# Side-chain replacements in a minibinder against a C-type lectin domain

The binder covers a mixed surface on a C-type lectin domain-containing protein from Alphaproteobacteria. One target helix presents tyrosine, isoleucine and leucine side chains, another forms a nonpolar patch with a neighbouring strand and loop, and arginines border both regions.

The target sequence is: MSFIGATMAVMMTFMQGVDETGTAVARPIGSVQTDSATGSKYQIFEFYGRPPHTWEHARRMVKGYIIDGREGQLATVKDVTTHYFLILNFPEMRNLPMWIGLYAQCNETAELFWADDTPLADQAFRGFADGVARKISRSCTGRNKNSGNTAPIYYQPDEFGVRWQMGSSKQNLQYMMVEFPKPKEEAEAGEGETGETQQP

The starting binder, a 77-residue helical protein, is: QKRYSLEDLLRAGRTYLQYRRARADAEASDDPDDADPVVRDLQRFSDDPTAAFQRVLAQADDQGLGPELRELLDRLQ

Here is the predicted structure of the unmutated complex.
Amino acid sequence: MSFIGATMAVMMTFMQGVDETGTAVARPIGSVQTDSATGSKYQIFEFYGRPPHTWEHARRMVKGYIIDGREGQLATVKDVTTHYFLILNFPEMRNLPMWIGLYAQCNETAELFWADDTPLADQAFRGFADGVARKISRSCTGRNKNSGNTAPIYYQPDEFGVRWQMGSSKQNLQYMMVEFPKPKEEAEAGEGETGETQQP
Amino acid sequence: QKRYSLEDLLRAGRTYLQYRRARADAEASDDPDDADPVVRDLQRFSDDPTAAFQRVLAQADDQGLGPELRELLDRLQ
Repeated sequence: MSFIGATMAVMMTFMQGVDETGTAVARPIGSVQTDSATGSKYQIFEFYGRPPHTWEHARRMVKGYIIDGREGQLATVKDVTTHYFLILNFPEMRNLPMWIGLYAQCNETAELFWADDTPLADQAFRGFADGVARKISRSCTGRNKNSGNTAPIYYQPDEFGVRWQMGSSKQNLQYMMVEFPKPKEEAEAGEGETGETQQP
Repeated sequence: QKRYSLEDLLRAGRTYLQYRRARADAEASDDPDDADPVVRDLQRFSDDPTAAFQRVLAQADDQGLGPELRELLDRLQ
């Protein structure tokens, strides 16, 4: 039970996790899109201020944004259905490379994780462009095997579609795909049985 | 009701065709790097691409673009 005595609370929810100055350096572009299958909301954000615009910077910055009480995170793409939802609902992806919440880490071999701390190994979907799997594996050999170095992942448009490309820790991208996942309590309630089609 | 351009629907359909091709290529590969378990894992395709692709086709059908989309995808393979 909450009032929206909330004018002040709205201001407070915008900027958690911002840079040293407390000034927003990213802004939403376009509209929020809701995937009815999962309840997650998505929006593209654009860096507006000074570099760095690295993956780590993006990961921290998005947590300062709140929509409908949901904290932002760099998008997770757990299955091909989510992948198609993004392509269909964000025409900007045709031309704009953007961060997502995936990164590779070198722990003897390449291991990949989402920004929500779930391993890529827990899912079947892989969206990598041709050659990228080899690039990731080779980046984690020799002296790099136990380095703990990270290689972030982003959507890169090309003539064949929009697929995952390997970036670097120092790389700047102007755009990021931000997900506002349904809270666990809401997700569980929304998945309660409503009866199948009751229509005759 | 959300409506999408034929170009966006085609891009989604191309993604499916490319994943099917990548799966076939991985099965037939002679490249030593493709024997690496990490590389093989990252080259896999989704376990249920047909269901997601059927959503794209159903959306195209709802917009009256189904035959045109199928024809374009058939020309790609």

All structures and binding effects described here come from computation and would have to be confirmed by experiment. Each variant is built from and compared with the reference, the best design so far. Residues belong to the binder unless assigned to the target.

## 1. Arg14Lys and Gln18Asp

In the binder's first helix, Arg14 hydrogen-bonds to the backbone of target Glu159, while Gln18 rests against target Phe160 and hydrogen-bonds to target Arg163. The double replacement is strongly favored by the calculation and becomes the reference. Lys14 now lies against target Phe160, and Asp18 forms a salt bridge with target Arg163. Arg44, Arg55 and Leu76 also gain contacts, so the benefit may be distributed, and neither replacement can be credited alone.

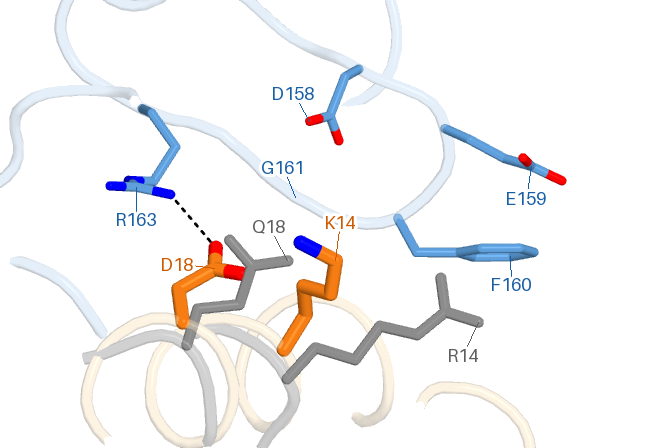
Arg14Lys and Gln18Asp near target Glu159, Phe160 and Arg163, with old side chains in gray, new ones in orange and target residues in blue. These views use one predicted model apiece and draw its polar contacts as dashes; the discussion ignores those that don't recur across predictions.

## 2. Asp41Glu

Asp41, in the second helix, holds target Arg126 through a backbone hydrogen bond and a salt bridge. The glutamate variant is expected to be a much weaker binder. No reliable bound arrangement emerges, but because the charge is conserved, the extra methylene probably disturbs a closely fitted geometry.

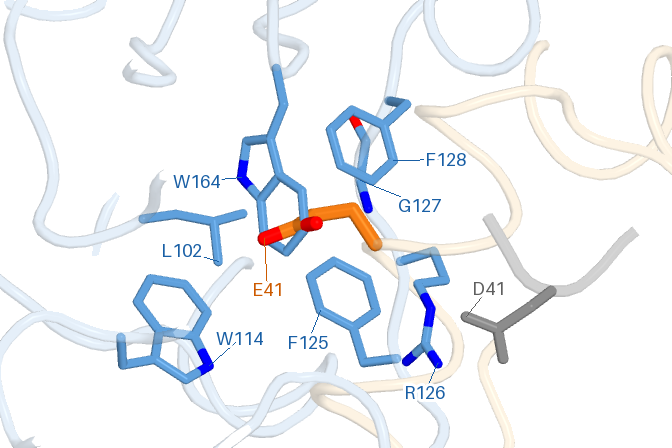
Asp41Glu overlaid on the reference pose, near target Phe125, Arg126 and Phe128.

## 3. Val38Ile and Leu42Pro

In the same helix, Val38 touches target Thr109 and Ser137, and Leu42 nestles among target Leu112, Phe128, Ala133 and Ile136. The calculation heavily disfavors this pair and cannot place the binder with confidence. Proline plausibly distorts the helix and sacrifices nonpolar packing, although isoleucine may contribute.

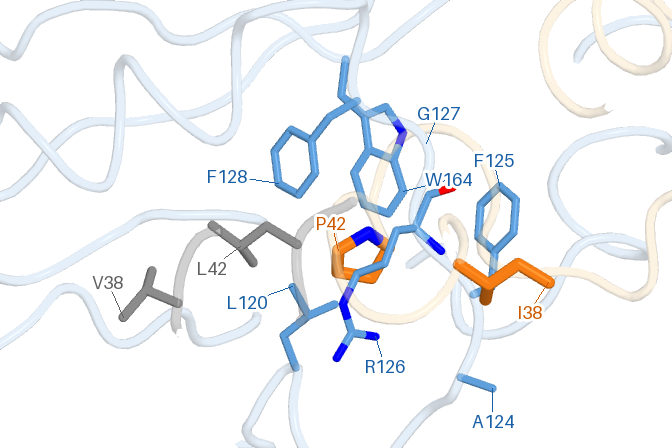
Val38Ile and Leu42Pro overlaid on the reference pose, near target Phe125, Arg126 and Phe128.

## 4. Asp18Gln and Asp41Ser

Asp18 and Asp41 form salt bridges with target Arg163 and Arg126, respectively. Replacing both is expected to give a far weaker binder, whose position on the target is uncertain. Lost charge pairing is a likely cause, consistent with the sensitivity of position 41 in variant 2.

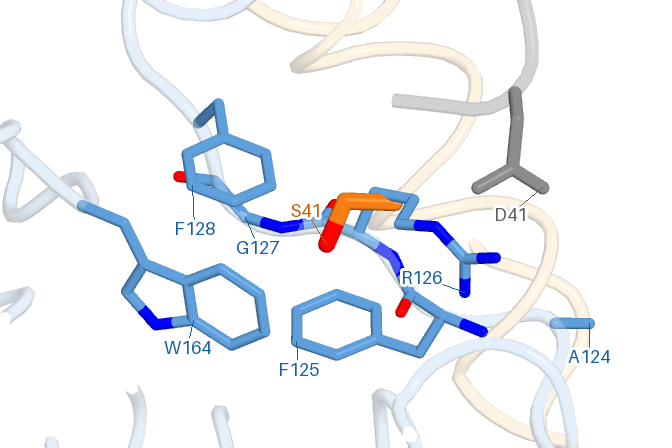
Asp41Ser overlaid on the reference pose, near target Arg126 and Phe128.

## 5. Arg11Tyr

Arg11, in the first helix, contacts target Ile87, Arg94, Gly161 and Val162, bringing two positive charges close together. Tyrosine is strongly favored by the calculation and is carried forward. It keeps most of the packing and adds hydrogen bonds to the backbone of target Asp158, Gly161 and Val162. The neutral ring probably relieves repulsion while presenting its hydroxyl to the target loop.

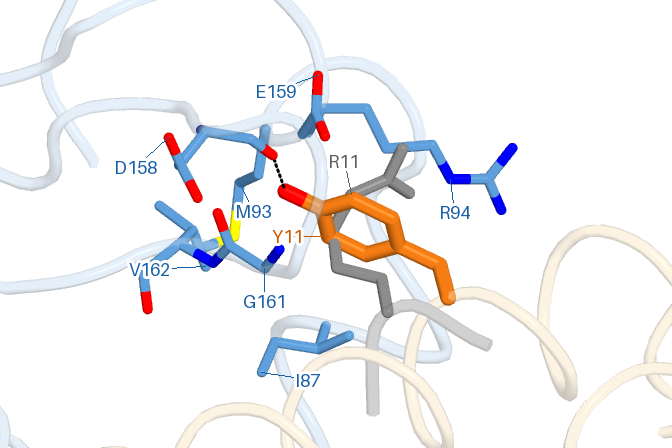
Arg11Tyr among target Ile87, Arg94, Asp158, Gly161 and Val162.

## 6. Lys2Asn and Tyr11Arg

Lys2, in the amino-terminal loop, hydrogen-bonds to target Gln33 and Asn89, while Tyr11 makes the backbone bonds just described. This variant is expected to be a much weaker binder. Asn2 reaches only target Asn89, and Arg11 loses the backbone bonds and again sits beside target Arg94. Reversing the previous replacement could account for much of the decline.

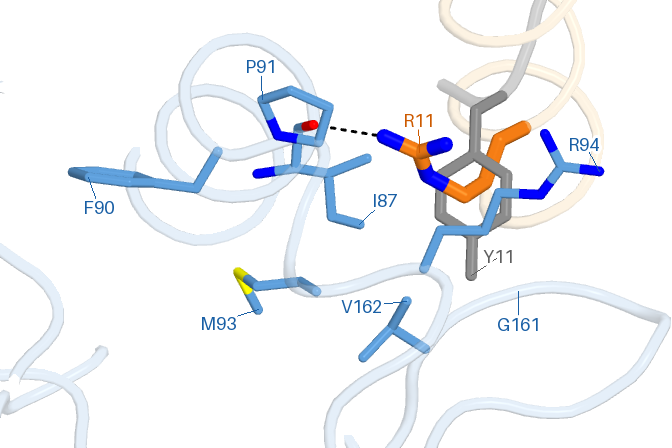
Tyr11Arg beside target Ile87, Arg94 and Gly161.

## 7. Ala12Tyr and Val38Asn

Ala12, in the first helix, sits against target Tyr84 and Leu88, and Val38 touches target Ser137. The pair is sharply disfavored by the calculation, with no dependable model of the complex. Tyrosine may be too large for the space that alanine occupies, though the polar Asn38 could also be responsible.

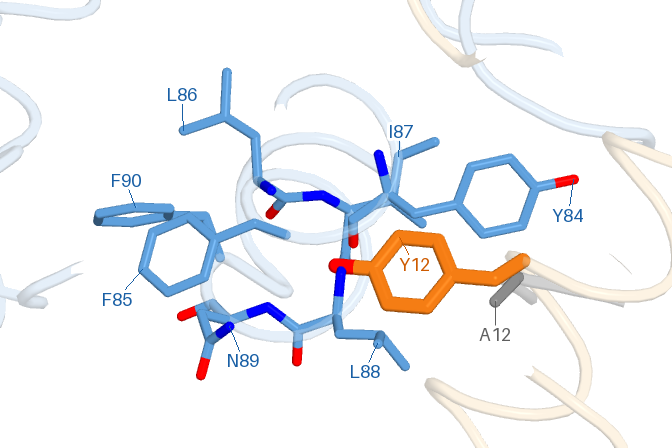
Ala12Tyr overlaid on the reference pose, near target Tyr84, Ile87 and Leu88.

## 8. Asp33His and Leu42Glu

The loop residue Asp33 contacts target Arg134 and pairs with target Arg138, while Leu42 occupies the nonpolar patch around target Phe128. A far weaker binder is expected. His33 only grazes target Arg134, Glu42 finds no lasting partner, and Val38, Asp41 and Arg44 lose contacts. Removing a salt bridge and bringing a charge to a nonpolar site probably loosens this whole segment.

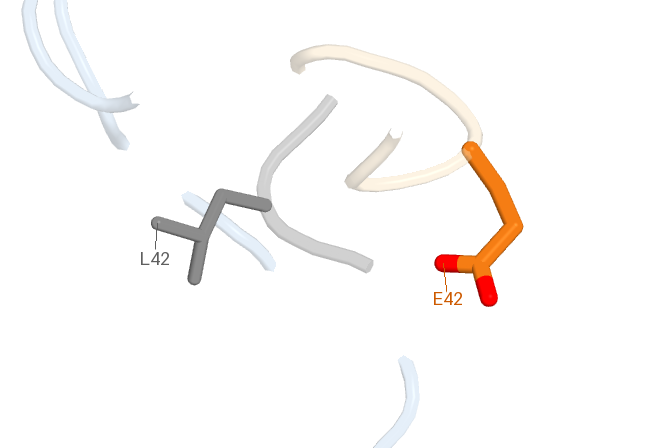
Leu42Glu with the reference binder overlaid on the new pose, where no target residue is close enough to be drawn.

## 9. Tyr11Ser

Tyr11 spans target Ile87, Arg94 and the loop around target Gly161. The calculation strongly disfavors serine, which retains only the contact with target Arg94. A hydroxyl alone appears insufficient without the ring's reach and packing surface.

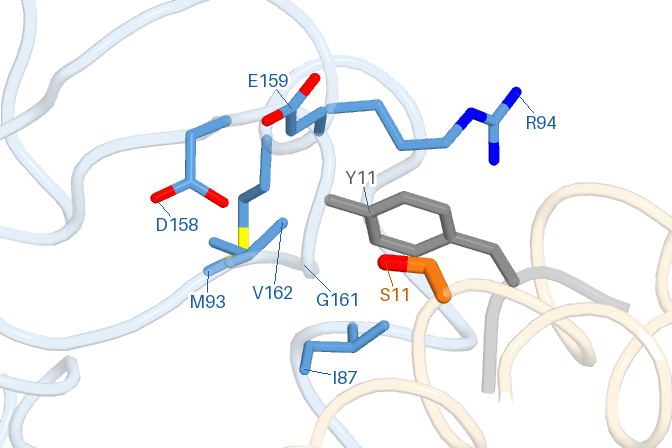
Tyr11Ser near target Ile87, Arg94, Asp158 and Gly161.

## 10. Glu7Ile and Val39Ala

Glu7, in the first helix, forms a salt bridge with target Arg94, and Val39, in the second, lies against target Ala133 and Arg134. The variant is expected to be a much weaker binder. Both new side chains make only marginal contact, and Tyr11 loses its hydrogen bonds to the target backbone. The penalty may therefore combine local losses with a shift at position 11.

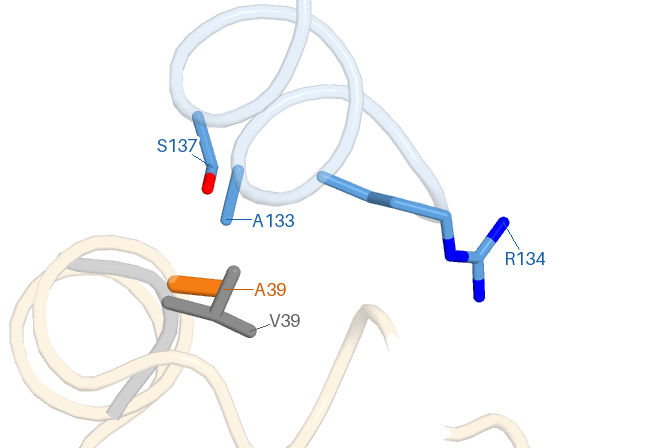
Val39Ala beside target Ala133, Arg134 and Ser137.

## 11. Asp34Gln and Val39Leu

Both original residues engage target Arg134, Asp34 through a salt bridge from the loop and Val39 through packing. Their joint replacement is heavily disfavored by the calculation, and the binding mode is unresolved. Lost attraction, crowding by leucine, or both could be responsible.

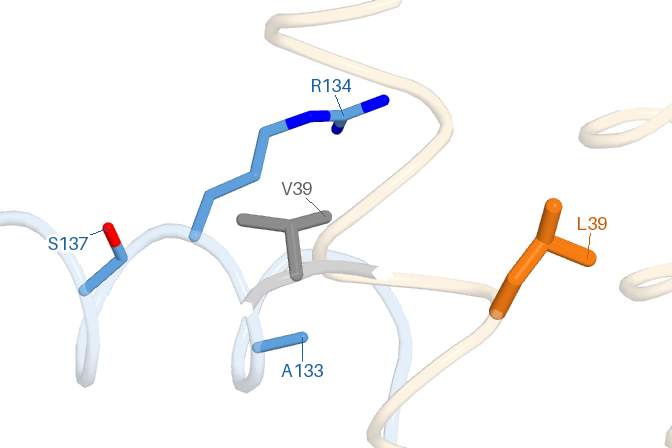
Val39Leu overlaid on the reference pose, near target Ala133, Arg134 and Ser137.

## 12. Ala22Gln

Ala22, in the first helix, scarcely reaches target Asp130 and Arg163. Predicted binding is essentially unchanged with glutamine, and the reference stands. Gln22 contacts target Asp130, while Lys14 trades its packing against target Phe160 for a hydrogen bond to the backbone of target Glu159. These changes may offset each other.

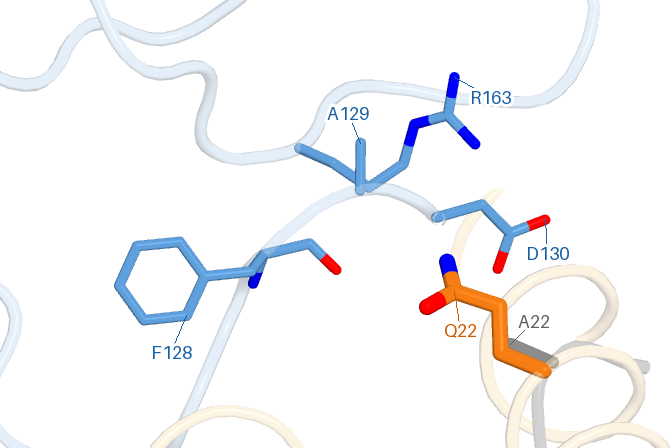
Ala22Gln near target Asp130 and Arg163.

## 13. Glu7Gln and Phe53Met

Glu7 pairs with target Arg94, whereas Phe53, in the third helix, only brushes target Tyr84. The calculation is indifferent to these replacements, and neither is kept. Gln7 preserves the packing without the salt bridge, and Met53 remains peripheral, suggesting that the charge at position 7 is dispensable in this setting.

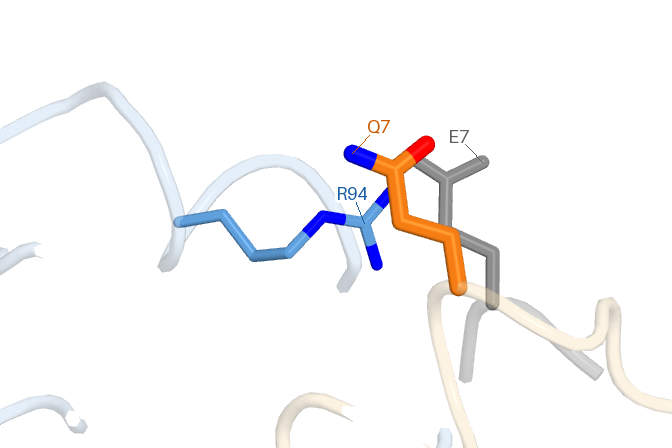
Glu7Gln beside target Arg94.

## 14. Ala22Gln and Gln43Glu

Ala22 lies at the margin of contact with target Asp130, and Gln43, in the second helix, touches target Ala133. This variant is expected to bind about as well as the reference, which is retained. Gln22 hydrogen-bonds to target Asp130 and the backbone of target Phe128, and Glu43 adds a salt bridge with target Arg134. Packing elsewhere is both gained and lost, and the contacts do not clearly explain the absence of a benefit.

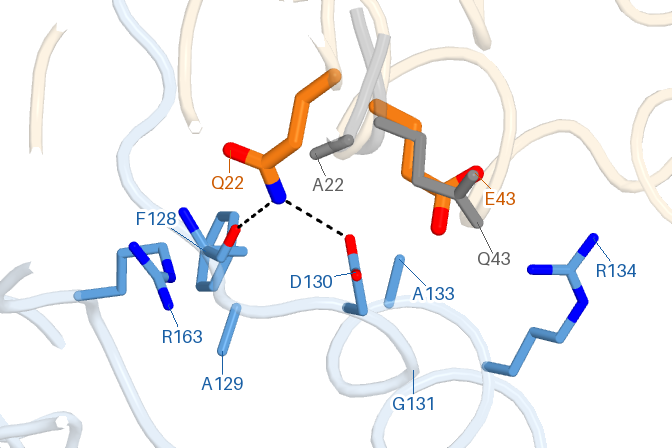
Ala22Gln and Gln43Glu near target Phe128, Asp130, Ala133 and Arg134.

## 15. Thr15Met and Val38Gln

Thr15, in the first helix, rests on target Ile87, and Val38 on target Ser137. The calculation strongly disfavors the pair and yields no trustworthy placement. Both replacements lengthen a compact, branched side chain, so crowding at either site is plausible.

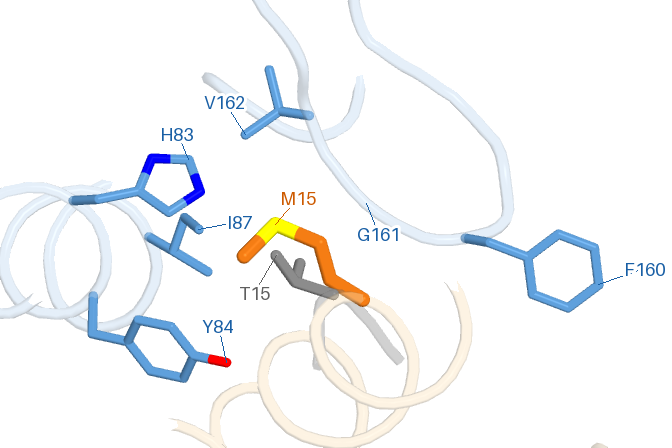
Thr15Met overlaid on the reference pose, near target His83, Tyr84 and Ile87.

## 16. Tyr11Val and Asp48Leu

Tyr11 bonds to the backbone around target Gly161, while the loop residue Asp48 hardly meets target Val80. The result is expected to be a far weaker binder. Val11 still touches target Ile87 and Arg94 but loses the hydrogen bonds, and Leu48 makes little contact. Given the serine result, losing tyrosine is the likelier cause.

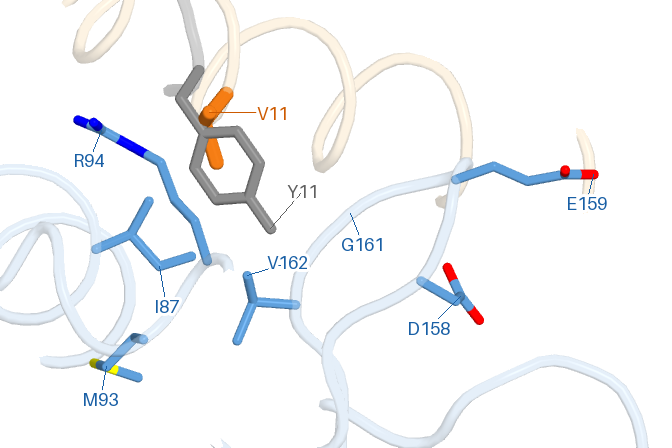
Tyr11Val near target Ile87, Arg94 and Gly161.

## 17. Asp18Gln and Asp25Arg

Asp18 touches target Phe160 and pairs with target Arg163. Further along the first helix, Asp25 lies near another negative charge, target Asp130. This variant is expected to be a stronger binder and becomes the reference. Gln18 lies against target Phe160 and Arg163, while Arg25 takes over from Arg21 both a salt bridge with target Asp130 and a close approach to target Arg163. Relief of the repulsion between aspartates may explain the gain, although the replacements are not tested separately.

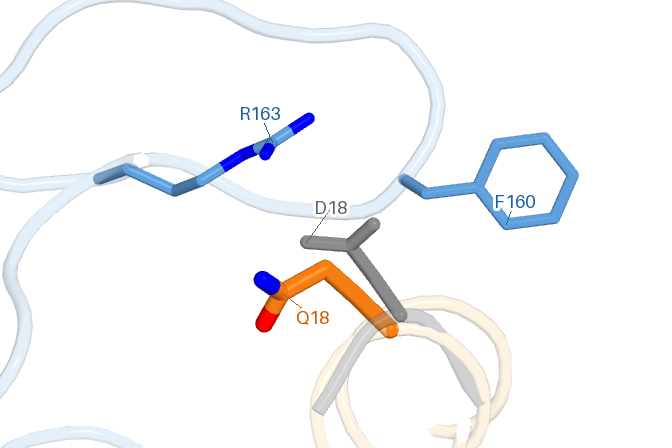
Asp18Gln beside target Phe160 and Arg163.

## What the predictions favor

The best design is variant 17, which is expected to be a much stronger binder than the start. It carries Arg11Tyr, Arg14Lys and Asp25Arg, with position 18 restored to glutamine.

Its sequence is: QKRYSLEDLLYAGKTYLQYRRARARAEASDDPDDADPVVRDLQRFSDDPTAAFQRVLAQADDQGLGPELRELLDRLQ

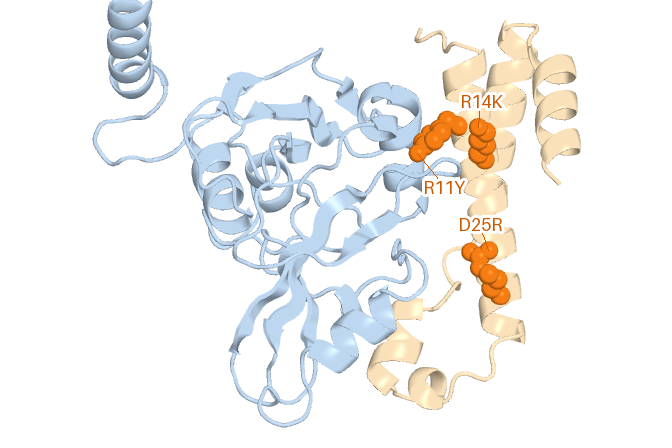
The final complex, with the target in pale blue, the binder in pale orange and side chains that differ from the start as orange spheres.

Along the first helix, the predictions most clearly favor tyrosine at position 11, where it combines packing against target Ile87 and Arg94 with hydrogen bonds to the target backbone. Compact Ala12 and Thr15 suit the surface around target Tyr84. Lys14 against target Phe160 and Arg25 opposite target Asp130 each belong to a favored pair of replacements, and position 18 accepts aspartate or glutamine in the combinations examined.

In the second helix, the predictions favor aspartate at position 41 for target Arg126, where even glutamate is disfavored. Paired replacements suggest keeping leucine at position 42 for the nonpolar patch, valines at 38 and 39, and acidic loop residues at 33 and 34 for target Arg138 and Arg134.

Extra polar contacts from positions 22 and 43 bring no predicted advantage. The calculations argue against arginine or short side chains at position 11 and, less conclusively, against added bulk at closely packed sites, proline or a negative charge at position 42, and removal of the aspartates at 33, 34 and 41.